A nanobody against the UPF0145 protein Ping_0381

The target is Ping_0381, a UPF0145 family protein from Psychromonas ingrahamii. Its binding site takes in a strand (V25 to Q27), the following loop (A28 to G32) and helical surfaces between D34 and R64. Hydrophobic side chains such as I31, I35, L39 and M53 lie there among the acidic D34, E52 and E56 and the basic R48.

The target sequence is: MIYSTTETIPGKEITEIVGVVTGNVVQAKHIGRDIMAGLKSIVGGEIRGYTEMLTEARDLAIQRLVASANEKGADAVVGIRFTTSAIMDGSSEIMAFGTAVKLKK

The binder is a nanobody of 117 residues, which starts as: QVQLQESGGGLVQPGGSLRLSCAASGSTSGIFVMGWYRQAPGKQRELVAAIYKSGSTRYADSVKGRFTISRDNAKNTVYLQMNSLKPEDTAVYYCTANSLYDNKRYWGQGTQVTVSS

The predicted pose of the binder on its target:
Amino acid sequence: MIYSTTETIPGKEITEIVGVVTGNVVQAKHIGRDIMAGLKSIVGGEIRGYTEMLTEARDLAIQRLVASANEKGADAVVGIRFTTSAIMDGSSEIMAFGTAVKLKK
Amino acid sequence: QVQLQESGGGLVQPGGSLRLSCAASGSTSGIFVMGWYRQAPGKQRELVAAIYKSGSTRYADSVKGRFTISRDNAKNTVYLQMNSLKPEDTAVYYCTANSLYDNKRYWGQGTQVTVSS
């Protein structure tokens, strides 16, 4: 499935808006802290450990967004954006959202 | 659900080598880090080494230069090559994996490593 941050897809024609689709990942406080705390004594380990976790979170959010679009019978997702929020217990959420569309066949 | 299967422990003389393996199976898509902990009798469990999905590695100071963690992405398997083993390395070694898919940390059953004459 094609997905992009652009509003259009070069060489393709959008024929229908299927709807808004989302994919989210909750990064629970304990899942990041446990491994990263053990690495804290290593130079740069804690900071880079969070970078690696955030990279996986974005990839998983996209996977979930694409799965939602597929279940709705879309051909592509355009206008993809990310948003993040803090949860009160020290956890965080990353959400991908976009517009699921059909393309001219 | 992730299952972790460890192998490769045993008895070895000081200065010897062992290679531990940990195979992950089940819902592995959200795993961003795998690693090894060890626990000696009467001591707290300590992190030994970790490897991220990107291939980046980290080591505890006590094993740096002697142990090497690596992974086979095709097999979802991580390895710990332990060289120049010392009696102080004697412990149960546990494989672990952290998953964002379900926000859980998974543990293997542990494998005994014994370094003695």
């Amino acid at each position: 499935m094609i997905y992009s941050t652009t509003e259009t897809i070069p060489g393709k024609e959008i024929t229908e808006i299927v709807g808004v689709v989302t994919g989210n990942v909750v990064q629970a406080k304990h899942i990041g802290r446990d491994i990263m705390a053990g690495l804290k004594s290593i130079v740069g380990g804690e900071i880079r450990g969070y970078t690696e976790m955030l990279t996986e979170a974005r990839d998983l959010a996209i996977q979930r967004l694409v799965a939602s679009a597929n279940e709705k019978g879309a051909d592509a997702v355009v206008g993809i954006r990310f948003t993040t929020s803090a949860i009160m217990d020290g956890s965080s959420e990353i959400m991908a959202f976009g517009t699921a569309v059909k393309l001219k066949k | 659900q992730v299952q972790l299967q460890e192998s490769g422990g045993g008895l070895v003389q000081p200065g010897g080598s062992l290679r531990l393996s940990c195979a992950a199976s089940g819902s592995t898509s959200g795993i961003f880090v795998m690693g090894w902990y060890r626990q000696a009798p009467g001591k707290q469990r300590e992190l030994v080494a970790a490897i991220y999905k990107s291939g980046s590695t980290r080591y505890a100071d006590s094993v740096k230069g002697r142990f090497t963690i690596s992974r086979d992405n095709a097999k979802n398997t991580v390895y710990l090559q332990m060289n120049s083993l010392k009696p102080e390395d004697t412990a149960v070694y546990y494989c672990t994996a952290n998953s964002l898919y379900d926000n859980k940390r998974y543990w293997g059953q542990g494998t005994q490593v014994t370094v003695s004459s």

Numbering runs sequentially along each chain and follows no antibody scheme. All structures and binding changes described here are computed predictions, not experimental observations. Each trial makes its substitutions in the nanobody and is compared with the best design so far.

Trial 1 makes N103M in CDR3, and predicted affinity decreases sharply. The original asparagine hydrogen-bonds to the backbone of the target's V26 and A28 and rests against A28. Methionine has no amide to make those bonds, which may explain why the variant cannot be placed reliably on the target.

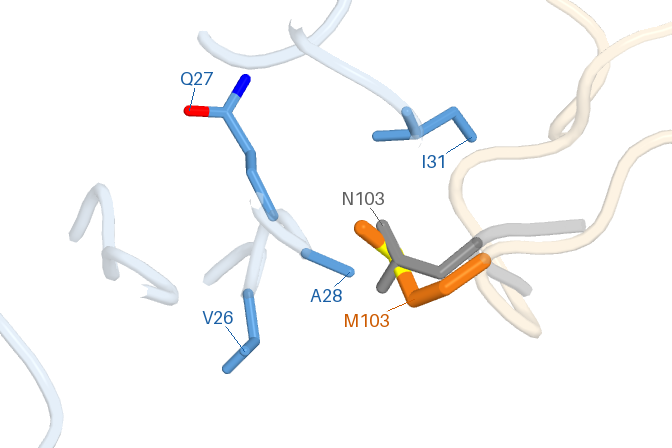
N103M beside the target's V26, Q27, A28 and I31, with the old side chain gray, the new one orange and target residues blue. Throughout, dashed lines are the polar contacts of just the one model drawn; the text follows the consensus of the predictions, so the two can differ.

Trial 2, S99L in CDR3, brings a large decrease in predicted affinity. The serine only grazes the target's I31, and with leucine no dependable binding geometry emerges. So little contact cannot explain the loss, though a bulkier residue might disturb the loop's shape.

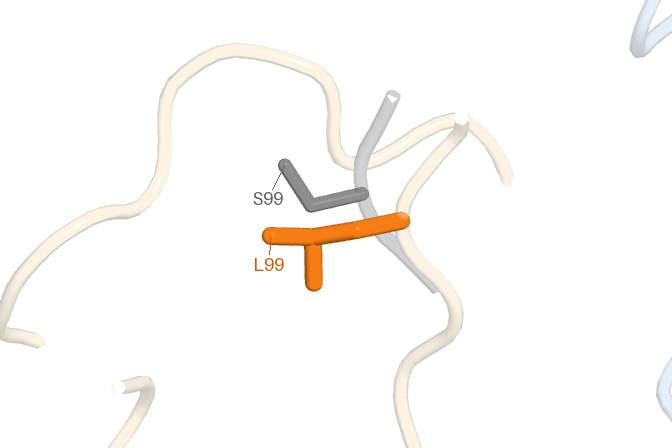
S99L, with no target residue near enough to be drawn.

With S99I+L100N in trial 3, predicted affinity decreases greatly. The binder's L100 lies against the target's Q27, M53, E56 and A57, a partly hydrophobic surface that asparagine may suit poorly. The variant's placement is uncertain, however, and the effects of the two substitutions cannot be separated.

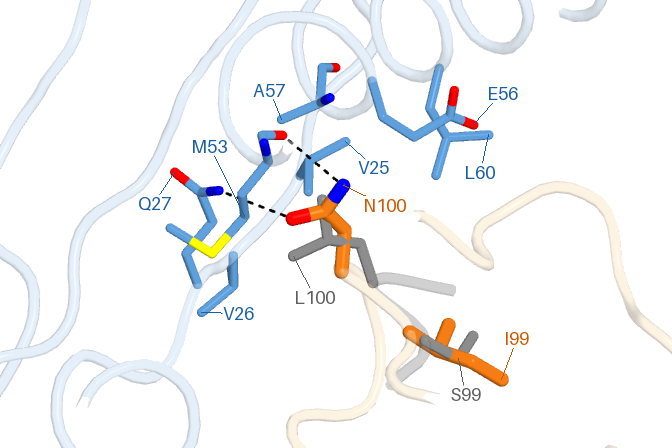
S99I+L100N near the target's V25, Q27, M53, E56, A57 and L60.

Trial 4 makes R58I in CDR2 and leaves predicted affinity essentially unchanged. The arginine touches the target's L39 and I42 but brings its positive charge close to the target's R48. Isoleucine keeps both hydrophobic contacts and removes that proximity of like charges, to no net benefit. The starting design is retained.

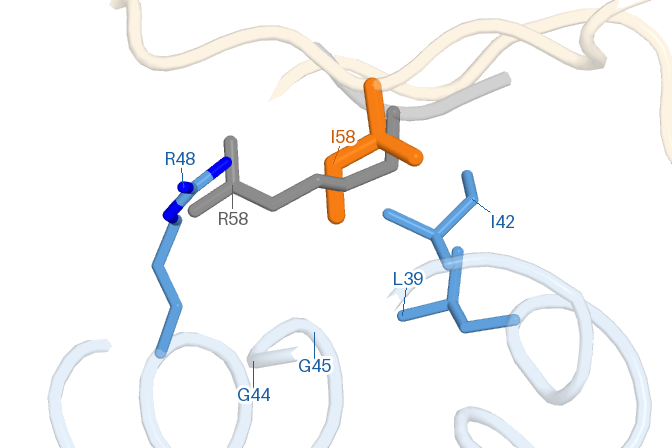
R58I with the target's L39, I42 and R48.

In trial 5, L100Y decreases predicted affinity by a wide margin. Leucine's contacts with the target's Q27, M53, E56 and A57 give way to a complex with no well-defined arrangement. The space may be shaped for leucine and unable to take a long, rigid ring.

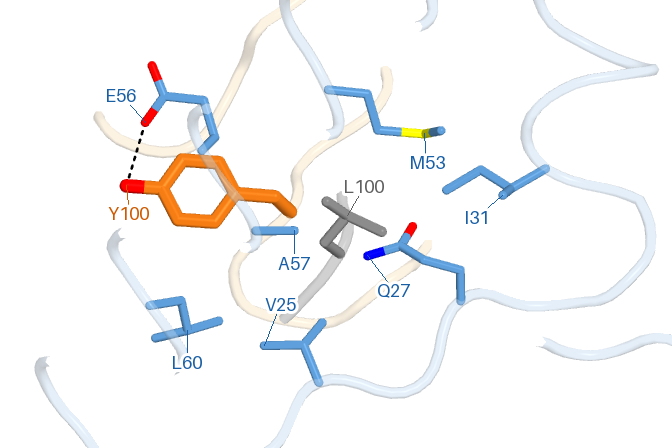
L100Y among the target's Q27, I31, M53, E56 and A57.

Y59H, in CDR2, is trial 6, and predicted affinity stays about level. The tyrosine just brushes the target's I42, and histidine makes no lasting contact. The position appears peripheral, and the substitution is not kept.

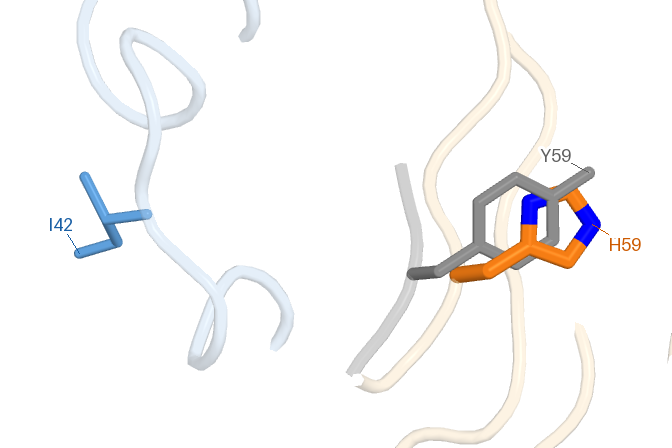
Y59H near the target's I42.

Trial 7 introduces R105Y in CDR3, with a steep decrease in predicted affinity. The arginine lies against the target's D34 and forms a salt bridge with it. Tyrosine replaces a flexible, charged chain with a neutral ring, and either shape or charge could matter. The variant's position on the target is too uncertain to say which.

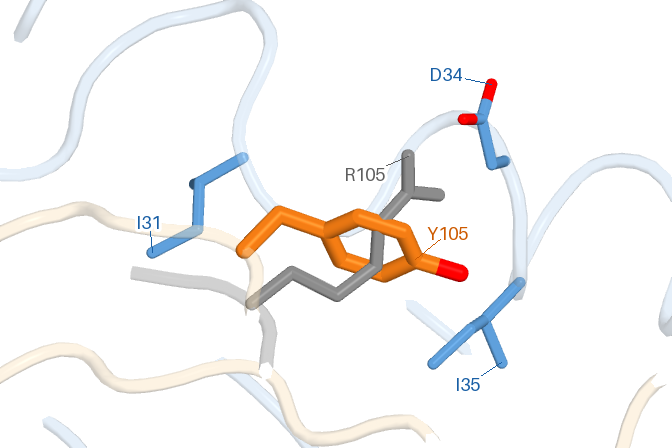
R105Y with the target's I31, D34 and I35.

Trial 8 combines L100P+R105Y, and predicted affinity decreases heavily, with no trustworthy model of the complex. Proline removes the leucine that reaches the target's M53 and A57, and it constrains the CDR3 backbone. Since R105Y alone already causes a large predicted loss, proline's share is unknown. The starting design remains the best design so far.

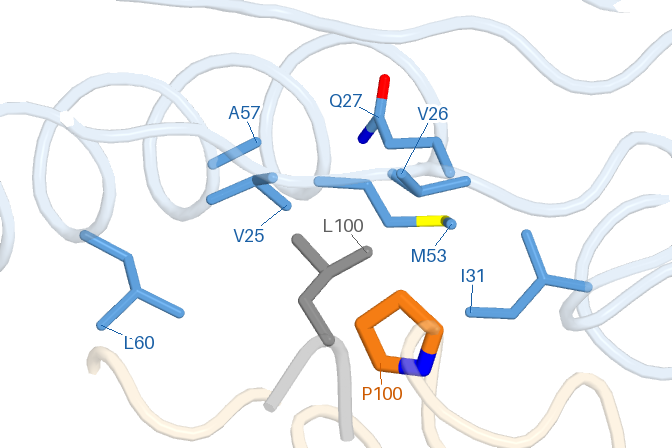
L100P near the target's Q27, I31, M53 and A57.

Trial 9 makes S56W in CDR2, and predicted affinity increases. The serine offers a hydrogen bond to the target's E52, whereas tryptophan spreads over the target's G45, R48, G49 and E52. Glycines leave a helix surface open to a broad ring, so the added packing probably outweighs the lost bond. The binder's R58 also no longer lies close to the target's R48. S56W is carried forward.

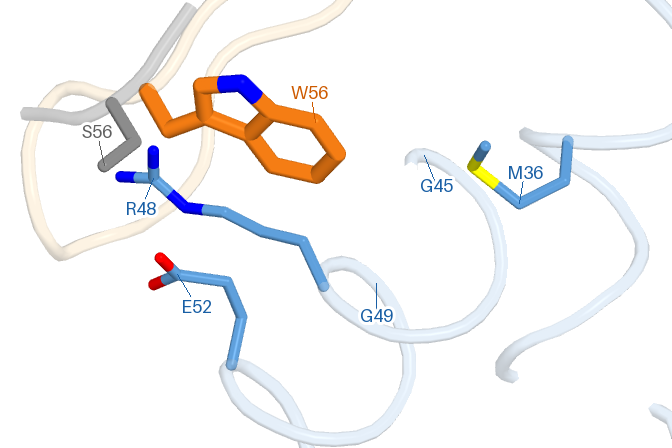
S56W with the target's G45, R48, G49 and E52.

N98D, in CDR3, follows in trial 10 and increases predicted affinity. Aspartate stays against the target's I31, as asparagine does, but its hydrogen bond goes to the backbone of the target's G32 instead of I31. A carboxylate is a good acceptor for a backbone NH. Elsewhere, the binder's framework residue Y37 gains a hydrogen bond to the target's D34, and the binder's R58 gains one to the backbone of L39 while leaving I42. These bonds may offset the cost of placing a negative charge near the target's D34. The best design so far is now S56W+N98D.

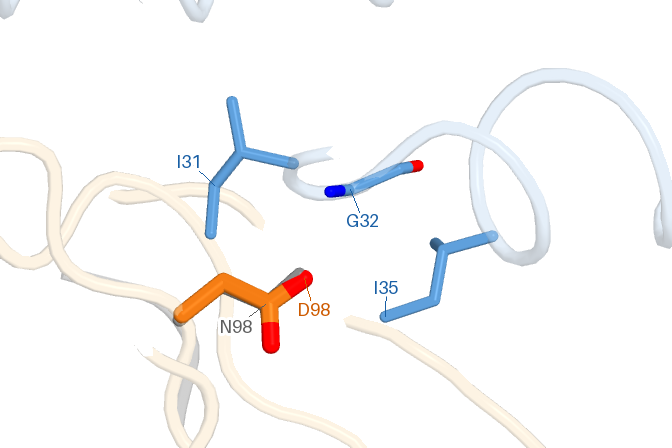
N98D with the target's I31, G32 and I35.

Predicted affinity decreases with S54N, the CDR2 substitution of trial 11. Like serine, asparagine hydrogen-bonds to the target's E52, and it also presses against that residue. Its neighbours shift: among other changes, the binder's K53 loses packing on the target's E56 and its W56 leaves G45, while new contacts form with the target's I35 and M36. The larger side chain may unsettle the way CDR2 sits.

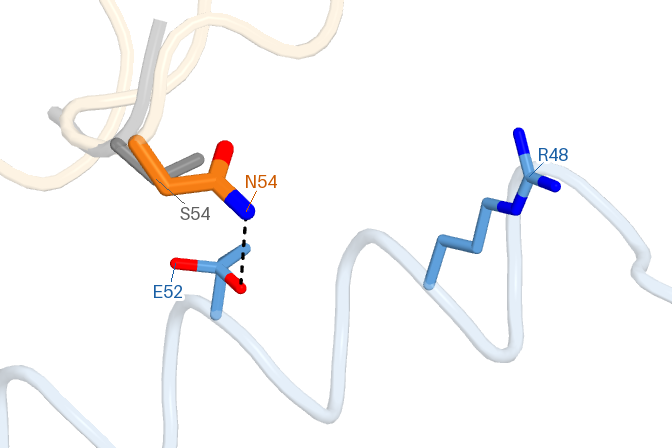
S54N with the target's R48 and E52.

Trial 12 makes Y52F in CDR2, with no appreciable change in predicted affinity. The tyrosine contacts the target's G49 and E52. Without the hydroxyl, the ring also reaches the target's hydrophobic I35, M36 and L39. Gains and losses may cancel, since the binder's L47 loses its contact with L39 and its R58 loses the hydrogen bond there. The substitution is not adopted here.

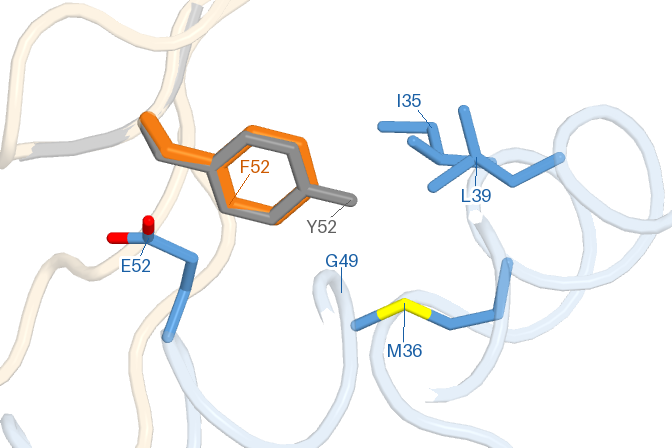
Y52F with the target's I35, M36, L39, G49 and E52.

In trial 13, L100I produces a large decrease in predicted affinity. Isoleucine keeps all of leucine's partners on the target and adds V25, so the local contacts do not explain the result. Farther away, the binder's W56 loses contact with the target's E52, and its R58 loses the hydrogen bond to L39. Branching next to the backbone may alter the fit of CDR3 enough to shift the nanobody.

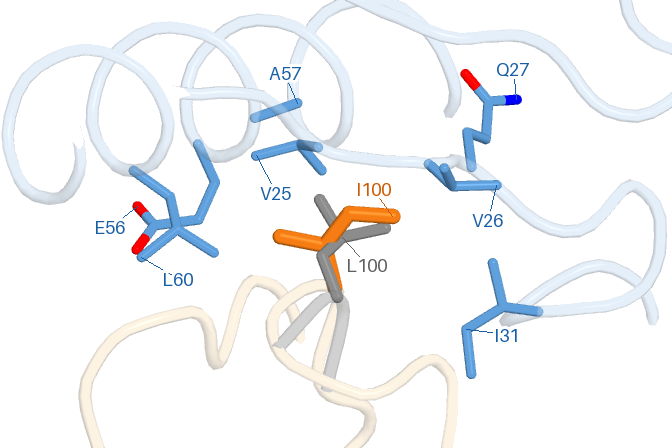
L100I with the target's V25, Q27, E56 and A57.

Trial 14 turns to CDR1 with G30N, and predicted affinity decreases steeply. The glycine hydrogen-bonds through its backbone to the target's E56. Asparagine also bonds to E56 and adds contact with the target's L60, but the binder's S29, L100 and Y101 lose their links to the target's Q63, Q27 and L60, respectively. A side chain here probably displaces the surrounding loops.

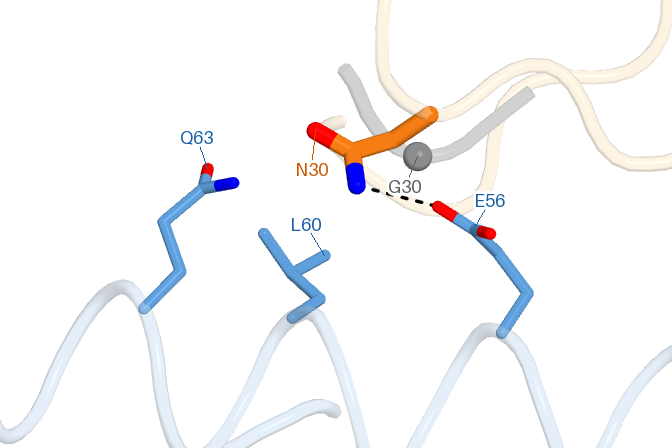
G30N with the target's E56, L60 and Q63.

Trial 15 pairs Y52F+R58M, and predicted affinity increases. Phenylalanine adds the target's M36 and L39 to the tyrosine's contacts. Methionine gives up arginine's hydrogen bond to the backbone of the target's L39 and lies against G38 and L39. The binder's W56 now reaches L39 too, although its L47 leaves it, so three nonpolar CDR2 side chains gather around one target leucine. Y52F alone makes no difference on the same background, which points to methionine or to the combination, but R58M is not tested alone. Both substitutions are carried forward.

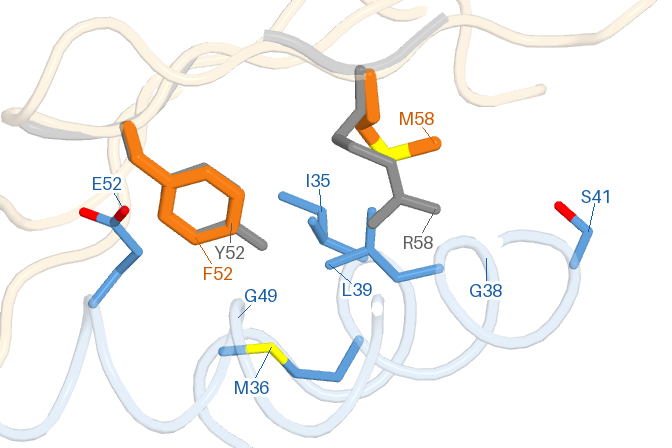
Y52F+R58M with the target's I35, M36, G38, L39, G49 and E52.

S54F, in trial 16, decreases predicted affinity sharply. Phenylalanine lies against the target's E52 and T55, and a backbone hydrogen bond to E52 replaces the serine's bond. A large nonpolar ring is probably a poor substitute for a small hydroxyl beside a carboxylate.

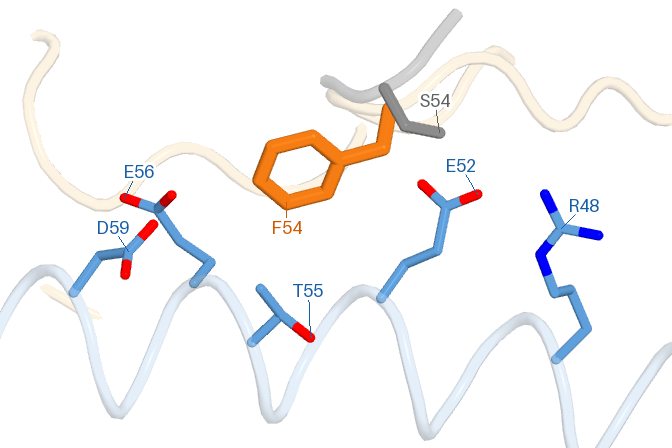
S54F with the target's E52, T55 and E56.

Trial 17 makes S54I, and predicted affinity decreases. Isoleucine touches the target's E52 without hydrogen-bonding to it, and the binder's N103 loses its backbone bond to the target's H30. Asparagine keeps a bond to E52 and still fares worse than serine, so the position seems to need small size as well as polarity.

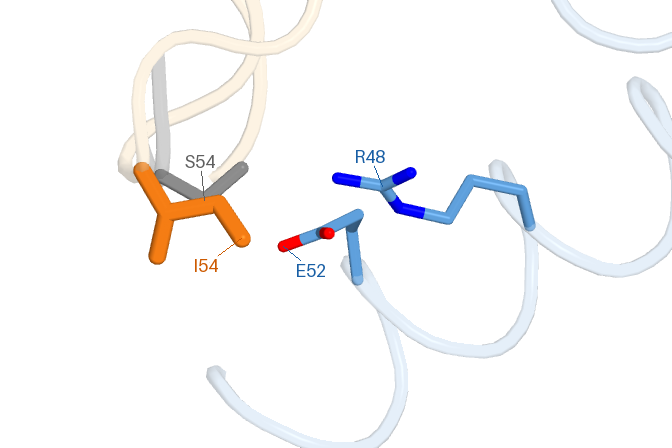
S54I with the target's R48 and E52.

With R105M in trial 18, predicted affinity holds roughly steady. The salt bridge to the target's D34 disappears, and methionine only skims the target's I31, while the binder's F52 gains contact with I35. The bridge thus appears dispensable in this design. The earlier loss with tyrosine may reflect the ring's shape, or the different background. Arginine is retained.

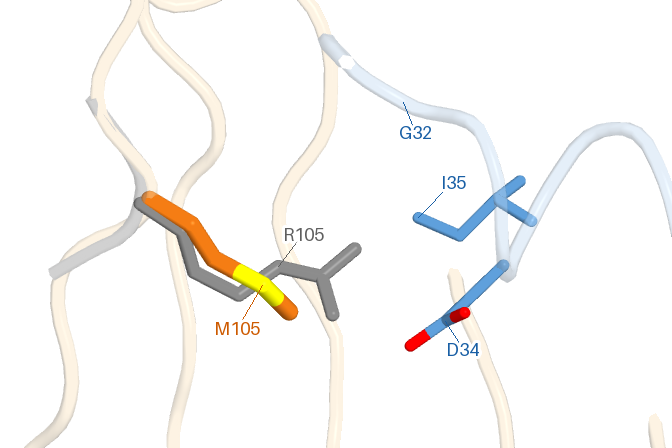
R105M with the target's G32, D34 and I35.

The best design overall carries Y52F+S56W+R58M+N98D. Its predicted affinity is far higher than that of the starting design, and its interface is modelled with confidence.

Its sequence is: QVQLQESGGGLVQPGGSLRLSCAASGSTSGIFVMGWYRQAPGKQRELVAAIFKSGWTMYADSVKGRFTISRDNAKNTVYLQMNSLKPEDTAVYYCTADSLYDNKRYWGQGTQVTVSS

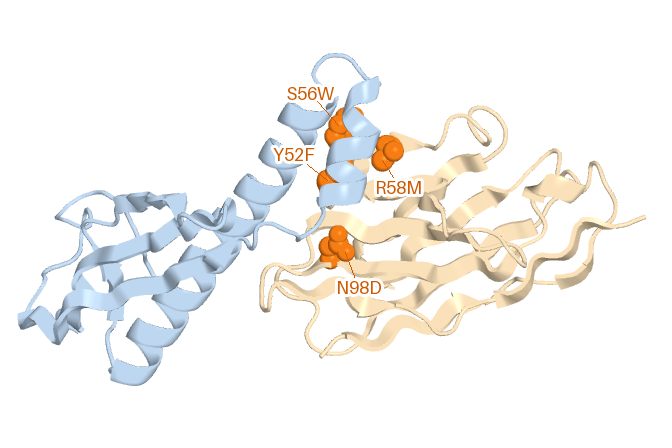
The final complex, with the target pale blue, the binder pale orange and the side chains that differ from the start as orange spheres.

The predictions favor a binder that covers the target's helical patch around M36, G38, L39 and G45 with broad, nonpolar side chains, supplied here by tryptophan at 56 and by phenylalanine at 52 together with methionine at 58. The binder's F32, V33, L47 and A50 cover the target's I31 and I35. Along the acidic edge, a small serine at 54 suits the target's E52, while the binder's K53 and the backbone of its G30 meet E56. In CDR3, the predictions favor aspartate at 98 and asparagine at 103 for bonding to the target's backbone, and leucine specifically at 100, against M53 and A57. Position 105 accepts arginine or methionine. They disfavor enlarging the binder's G30, S54 or S99, replacing its L100 or N103, and placing tyrosine at 105, and at positions 30, 54 and 100 added contacts do not make up for departing from the original residue.